# Mutating a nanobody against a TetR family protein

The target was a TetR family transcriptional regulator C-terminal domain-containing protein from Microbacterium.

Target sequence: MDLFRHLVKTAFRNEERPGIVQAYTVLSAESVTDDHPGRDFFQTRYRTLRSEVDQAFRAVCAERGVDAPDTVDHAAAGILAVMDGLQVQWLLDPDRVELARASQFAIEALVAAVLSPQPSDVSA

Starting nanobody, numbered sequentially along the chain: EVQLVESGGGTVQPGGSLRLSCEVSGTDFDIFIAGWDRQAPGKQRELVATIISVGVTLYADSVKGRFAISRDKDKNTVYLEMNNLKPEDTAVYYCDVDVYLRGRPGLYDSWGQGTQVTVSS

Computed backbone of the complex, before any changes:
């Protein structure tokens, strides 16, 4: 749980530093091109972050005495994707999007889903 | 803990130059992103320049070609070289970093007191 609380605290701190959040958003998005000089840097960052969140989920499952679901890797990627996507929306409309509260909601929802998987049929 | 100390501000005439420094200190950290914001009186804080550890940079359009951000990895110091300064560059300049704490995403209070830059005739 400590990593998830840290991610929520990170989201609150990011509301106080829009410049570096903007820089992260622009540079990470640009790095998706094959020739971008930052591509390996951001690829490594996301691999590291996904691994750490995955391990945090597995630790919480072990503490609660539950088996980690097969979808833990998706939950780890999902947390990072929601935080990044909320930063984009917040940068574009800071009066309408509450970056920290929206991030906290998503983090708590994904932790709950990992600890108690519920069937949901949103199949395309 | 990570701490930031900005320095190098001052008063210059238009067309002048200044070099800002940001010394980052602490234990068990790597700087992931470093940058400079500024806040002029009565205005919102705005991004000026950023650099990631592999040297990729981003500048605000108003400073591009005049300002250069760099870092000294050995000293954990971030620099902003400001050339051809204009009265509209007058602001308090703040350094900020996003750090990677040994295998964890990390954040800390990174705002220092700032350093004043004044460009006046």
């Amino acid at each position: 749980m400590d990593l998830f609380r840290h991610l929520v605290k990170t989201a609150f701190r990011n509301e106080e530093r829009p410049g570096i959040v903007q820089a992260y958003t622009v540079l990470s998005a640009e790095s998706v091109t094959d020739d971008h000089p930052g591509r390996d840097f951001f690829q490594t960052r996301y691999r590291t972050l996904r691994s750490e969140v995955d391990q945090a989920f597995r630790a919480v499952c072990a503490e609660r005495g539950v088996d980690a679901p097969d979808t833990v890797d998706h939950a780890a990627a999902g947390i990072l994707a929601v935080m990044d996507g909320l930063q984009v929306q917040w940068l574009l409309d800071p009066d309408r999007v509450e970056l920290a509260r929206a991030s906290q909601f998503a983090i708590e929802a994904l932790v709950a889903a990992v600890l108690s998987p519920q069937p949901s049929d949103v199949s395309a | 803990e990570v701490q930031l100390v900005e320095s190098g501000g001052g008063t210059v005439q238009p067309g002048g130059s200044l070099r800002l420094s940001c010394e980052v200190s602490g234990t068990d950290f790597d700087i992931f992103i470093a940058g400079w914001d500024r806040q002029a009186p009565g205005k919102q804080r705005e991004l000026v320049a950023t650099i990631i550890s592999v040297g990729v940079t981003l500048y605000a359009d108003s400073v591009k070609g005049r300002f250069a951000i760099s870092r000294d990895k050995d000293k954990n110091t971030v620099y902003l070289e400001m050339n051809n300064l204009k009265p509209e560059d007058t602001a308090v300049y703040y350094c900020d970093v996003d750090v990677y704490l040994r295998g964890r995403p990390g954040l800390y209070d990174s705002w220092g007191q700032g350093t004043q830059v004044t460009v006046s005739s």

All structures and outcomes came from comparing computed models of the complex, and none was measured.

1. The first candidate carried P105Y+G106P+D109G in CDR3. In the starting nanobody, P105 lay against target L49 and made a backbone hydrogen bond to target H6, G106 grazed that histidine, and D109 had no lasting contact. Owing to these mutations, the complex was predicted to strengthen greatly, and the candidate became the current lead. Y105 hydrogen-bonded to target D2 and rested against D2 and H6, while P106 met target L3, L49 and E52. Backbone hydrogen bonds joined G109 to target R13 and binder L107 to target H6, although binder F32 lost target Y24 and F42. Proline may have stiffened the loop while covering the leucines, but no single mutation could be credited.

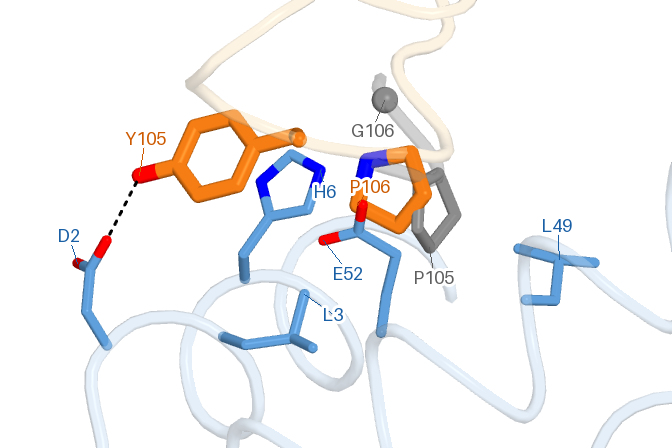
P105Y+G106P near target D2, L3, H6, L49 and E52, with the old binder laid onto the new pose, old side chains in gray, new ones in orange and target residues in blue. Each close-up shows one of several predicted models, with close polar atoms joined by dashes; the text counts only contacts that most of the models share.

2. L107K replaced a CDR3 leucine that rested on target T10 and made a backbone hydrogen bond to target H6. Predicted affinity went down, and the current lead was kept. K107 found no steady partner, and binder P106 and W111 lost target E52 and E16, respectively. New hydrogen bonds elsewhere, including one from binder Y100 to target R45, apparently did not repay the loss of the leucine's nonpolar contact.

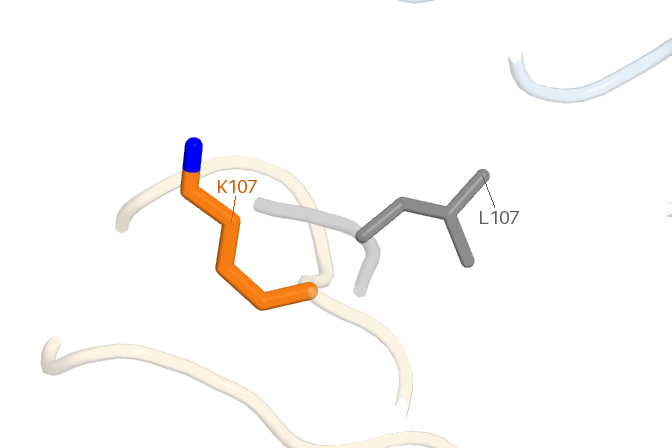
L107K, with the old binder laid onto the new pose and no target residue near enough to draw.

3. P106I+L107S+G109R altered the proline lying against target L3, L49 and E52, the leucine at target H6 and T10, and the glycine bonded to target R13. This variant was predicted to be a weaker binder than the current lead. I106 kept the proline's partners and added target H6, S107 kept only the backbone bond to H6, and R109 hydrogen-bonded to target N14. Target R17, however, lost its bonds to binder V97 and D98 and lay close to the nanobody's own R45, a like charge. That disturbance may have outweighed the gains.

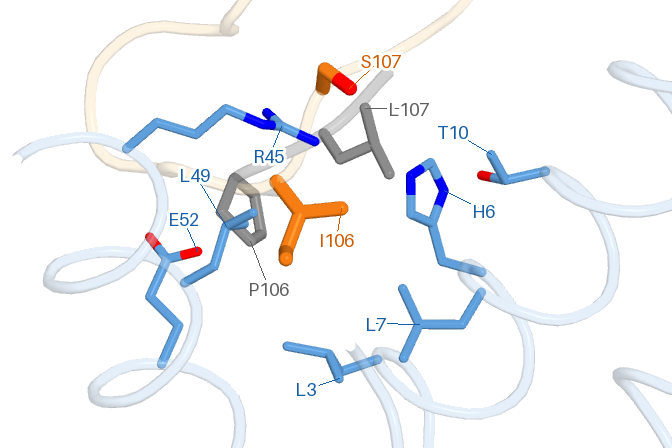
P106I+L107S among target L3, H6, T10, L49 and E52.

4. D96Y+P106Y+G109N changed an aspartate touching target I20, the proline at target L3, L49 and E52, and the glycine at target R13. Judged against the current lead, the mutations conferred greatly diminished predicted binding. Y96 reached target R17 as well as I20, Y106 met target L3, H6 and E52 but not L49, and N109 engaged target R13 and R17. Binder V97 lost its backbone bond to R17, and binder L107 left target T10. The larger side chains may have pushed CDR3 out of its preferred shape.

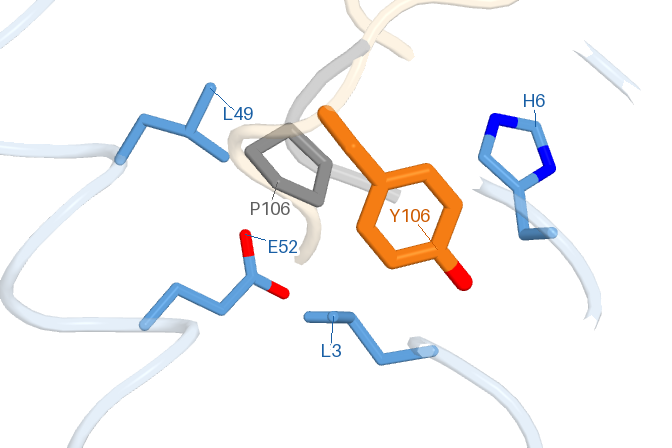
P106Y beside target L3, H6, L49 and E52.

5. I52E+V56W+Y105E spanned two loops. In CDR2, I52 touched target F41 and V56 touched target P37, while in CDR3, Y105 engaged target D2 and H6. With these mutations, the modelled complex weakened sharply. The new glutamate at binder position 52 lay against target L27, W56 met target L27 and H36, and E105 had no persistent contact. Placing a carboxylate among hydrophobic residues was probably costly, though its share of the loss could not be separated.

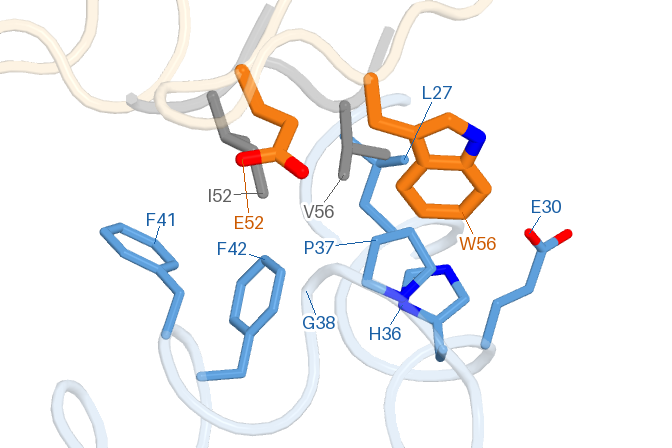
I52E+V56W near target L27, H36, P37, F41 and F42.

6. D96R+D98Q+L107S replaced the aspartate beside target I20, the aspartate salt-bridged to target R17, and the leucine at target H6 and T10. Predicted affinity fell steeply. The candidate could not be placed reliably on the target, so no new contacts could be assigned. Removing two negative charges and adding a positive one near target R17 plausibly turned attraction into repulsion, and L107S may have contributed too.

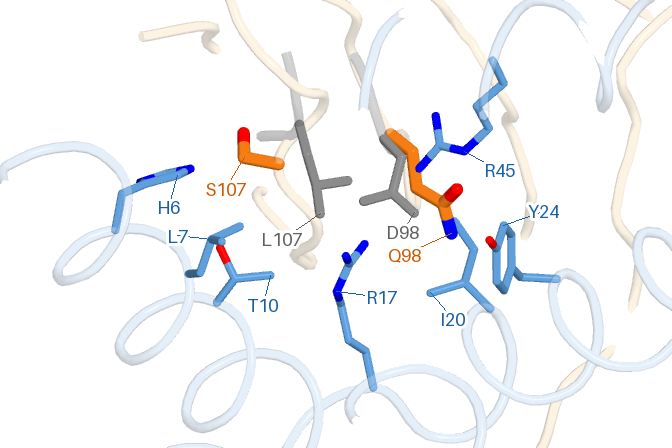
D98Q+L107S laid onto the earlier design's pose, near target H6, T10, R17 and I20.

7. S53W enlarged a CDR2 serine that only brushed target F41. The variant was predicted to be a stronger binder than the current lead and took its place, carrying S53W forward with P105Y+G106P+D109G. W53 settled against target F41, while binder W111 lost target E16. The broad indole ring probably buried hydrophobic surface that serine was too small to cover.

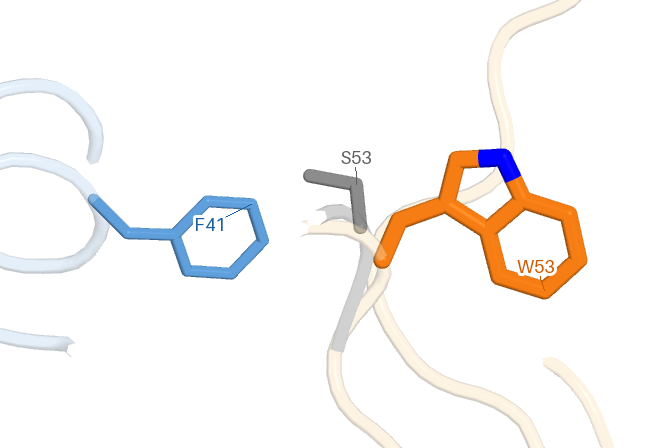
S53W beside target F41.

8. I52Y changed the neighbouring isoleucine, which now sat against target F41 and F42. Compared with the current lead, it gave far poorer predicted binding. Y52 retained both phenylalanines and added target L27, but binder L58 lost target V26. The site may have been too tight for a ring and too nonpolar for a hydroxyl group.

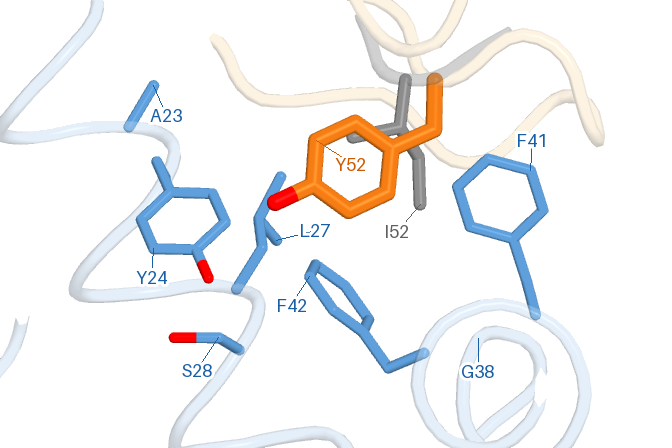
I52Y among target A23, Y24, L27, F41 and F42.

9. G109H added a side chain where the current lead's glycine only skimmed target R13 and R17. Owing to this mutation, the complex was predicted to weaken. H109 leaned on target R17, but the backbone hydrogen bond between binder V97 and that arginine disappeared. Glycine probably served by leaving room for the arginine or by letting the loop bend.

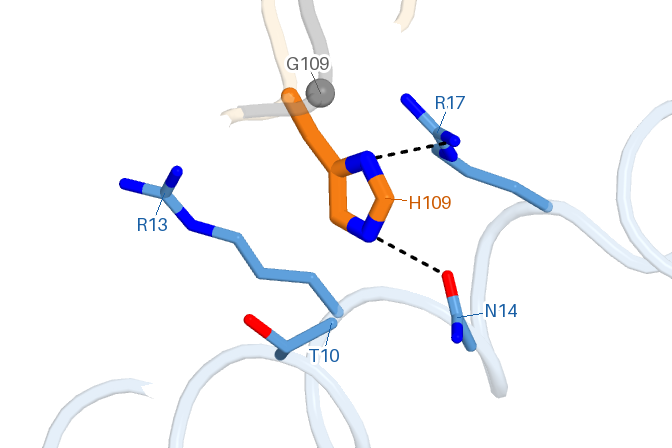
G109H near target T10, R13, N14 and R17.

10. P106F replaced the proline that now nestled against target L3, H6, L49 and E52. The affinity prediction moved down. F106 kept the same partners, and binder Y100 gained a hydrogen bond to target R45, so the contacts did not explain the result. One possibility was that proline's restraint of the backbone mattered more than added hydrophobic bulk.

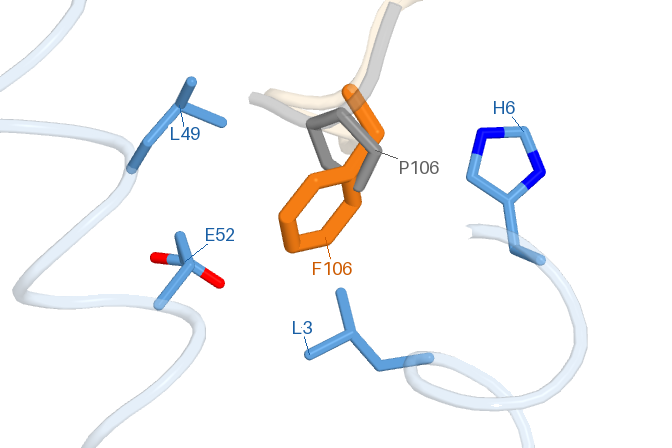
P106F with target L3, H6, L49 and E52.

11. Y105K removed a tyrosine that, in the current lead, lay along target T48, L49 and E52 and made a backbone hydrogen bond to E52. The variant was expected to bind more weakly. K105 touched only target E52, binder P106 lost target L49 and E52, and binder D96 lost a salt bridge to target R17. A flexible lysine seemed a poor substitute for a ring spread over the helix, even with an opposite charge nearby.

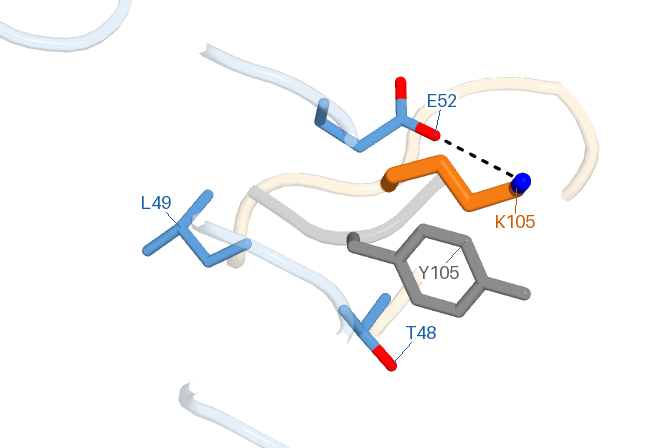
Y105K beside target T48, L49 and E52.

12. Y105E put a negative charge in place of the same tyrosine at target T48, L49 and E52. Judged against the current lead, it reduced predicted binding. E105 preserved only the backbone bond to target E52, while binder P106 and D96 no longer pressed against target E52 and R17, respectively. Since both charges were disfavoured, loss of the tyrosine's contact surface was the likelier cause.

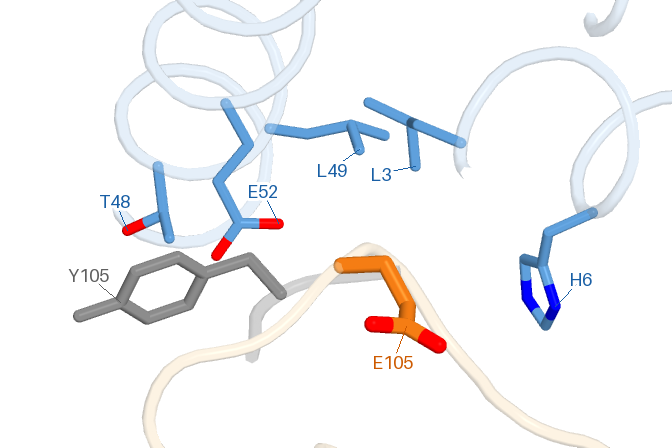
Y105E near target L3, H6, T48, L49 and E52.

13. I52L+P106I+G109E changed the isoleucine at target F41 and F42, the proline at target L3, H6, L49 and E52, and the glycine loosely adjoining target R13 and R17. As a result, the modelled complex became much weaker. The nanobody shifted on the target, leaving L52 in only glancing contact with target I20 and A23. I106 made a backbone bond to target E52 and E109 formed a salt bridge with target R13, but binder F32, I33 and L47 lost target R45, Y24 and G19, respectively. The local gains apparently did not offset a poorer overall fit.

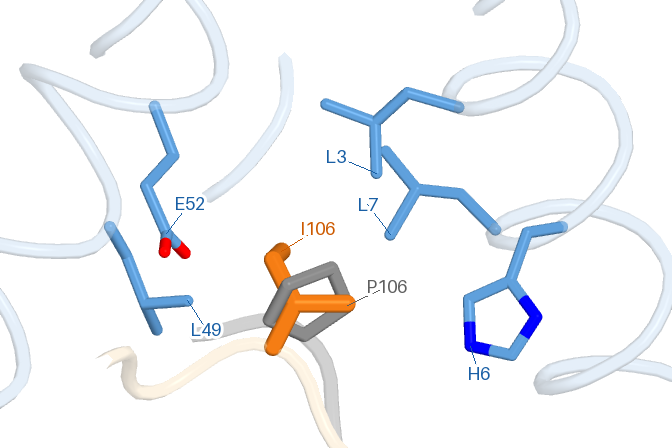
P106I among target L3, H6, L7, L49 and E52.

14. L58N+Y100Q+L107K introduced polar side chains into CDR2 and CDR3. L58 had covered target A23, V26 and L27, Y100 had scarcely reached target R45, and L107 had rested on that arginine while making a backbone bond to target H6. Computed affinity dropped far below that of the current lead. N58 held no steady contact, Q100 only grazed the target, and K107 touched H6 without the bond. Binder D98 gained a salt bridge to target R45, but binder P106 lost target L3 and E52. Giving up the nonpolar contacts of both leucines probably contributed.

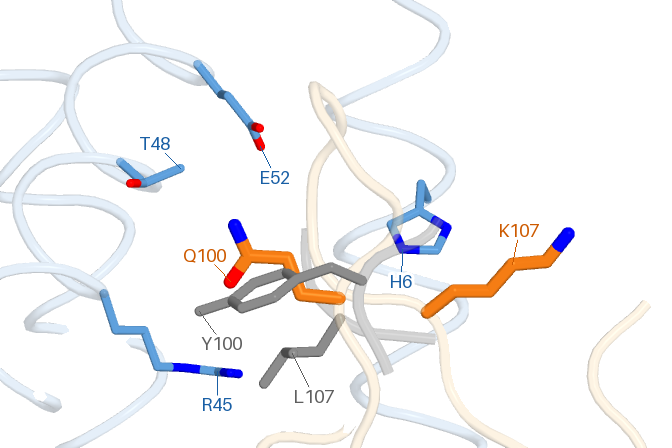
Y100Q+L107K near target H6, R45, T48 and E52.

15. I52F exchanged the isoleucine against target F41 and F42 for a purely hydrophobic ring. This variant was a weaker predicted binder than the current lead. F52 kept both partners and added target A23, Y24 and L27, while L27 traded its contact with binder L58 for one with V56. As with tyrosine, the ring may have crowded a site that isoleucine already filled well. The milder penalty here was consistent with an extra cost for tyrosine's hydroxyl.

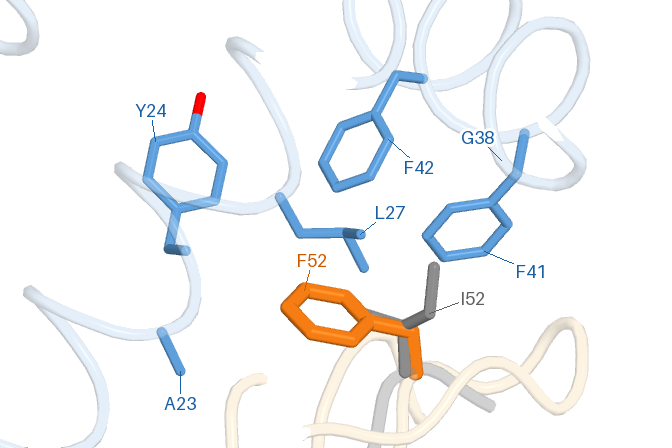
I52F surrounded by target A23, Y24, L27, F41 and F42.

16. R104N replaced a CDR3 arginine that lay against target E52 and formed a salt bridge with it. Relative to the current lead, the mutation diminished predicted binding. N104 had no lasting partner, and binder P106 also lost target E52. The short, neutral asparagine presumably lacked the reach and charge to hold this part of the loop in place.

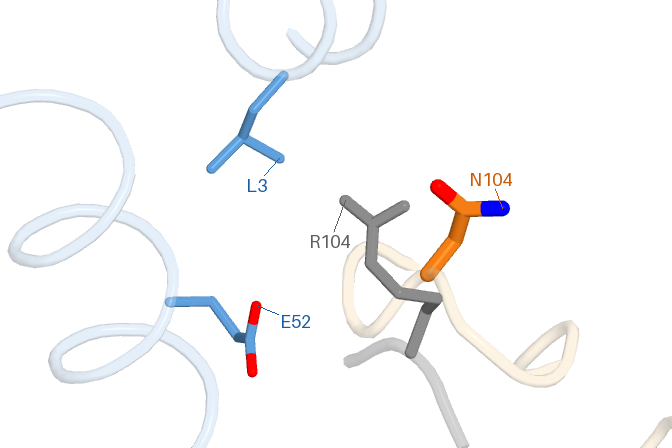
R104N with target L3 and E52.

17. Y108I changed a CDR3 tyrosine resting on target H6. Owing to this mutation, the complex was predicted to weaken greatly. I108 still touched H6, and binder W111 regained target E16, but binder D96 lost its contact and salt bridge with target R17. The tyrosine may have supported the shape of CDR3, since its direct contact did not account for so large an effect.

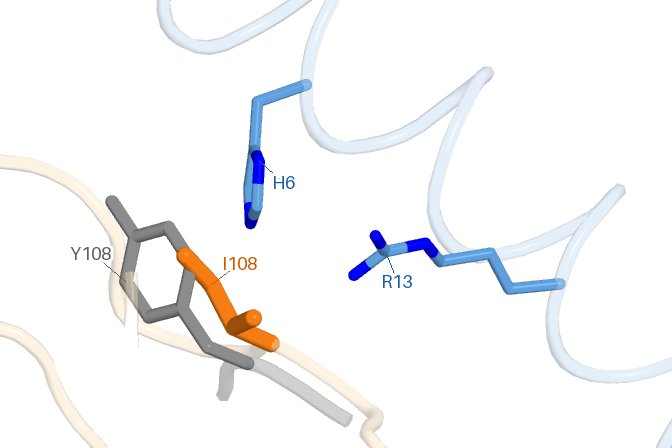
Y108I beside target H6 and R13.

18. F32Y+D98P+G109K altered the CDR1 phenylalanine set among target Y24, F41, F42 and R45, the aspartate paired with target R17, and the glycine at the edge of target R13 and R17. Predicted affinity was sharply down. Y32 kept only target F41 and R45, P98 touched target R17 and I20 without a salt bridge, and K109 hardly reached R17. Binder V97 lost its backbone bond to that arginine, and binder P106 left target L3 and L49. The combination probably damaged both the aromatic cluster and the charge pairing.

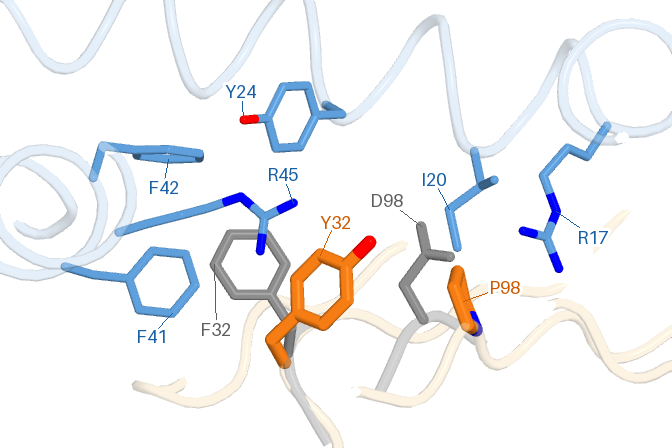
F32Y+D98P near target R17, I20, Y24, F41, F42 and R45.

The best design overall was candidate 7, which carried S53W+P105Y+G106P+D109G. Its interface was modelled with confidence, and it was predicted to bind far better than the starting nanobody.

Final sequence: EVQLVESGGGTVQPGGSLRLSCEVSGTDFDIFIAGWDRQAPGKQRELVATIIWVGVTLYADSVKGRFAISRDKDKNTVYLEMNNLKPEDTAVYYCDVDVYLRGRYPLYGSWGQGTQVTVSS

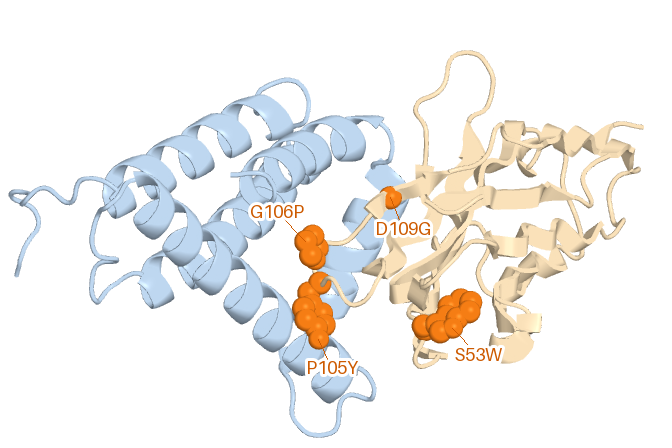
The whole final complex, with the target in pale blue, the binder in pale orange and the side chains of S53W+P105Y+G106P+D109G as orange spheres.

The predictions favoured a binder that covered the target's hydrophobic surface with closely fitting nonpolar side chains. Binder F32, I52 and W53 gathered around target F41, with I33 on target I20 and Y24, and L58 on target A23, V26 and L27. Position 53 benefited from a large aromatic ring, whereas position 52 did best with compact, branched isoleucine.

In CDR3, the models favoured acidic D96 and D98 facing target R17, an intact backbone bond from V97 to that arginine, and positive R104 opposite target E52. They also preferred tyrosine at binder positions 105 and 108, proline at 106, leucine at 107 and glycine at 109. The changes to avoid were rings at 52, bulky replacements at 106 or 109, charges at 105 or 107, and combinations that stripped target R17 of its partners. Added contacts often failed to improve predicted binding when they came at the expense of existing ones.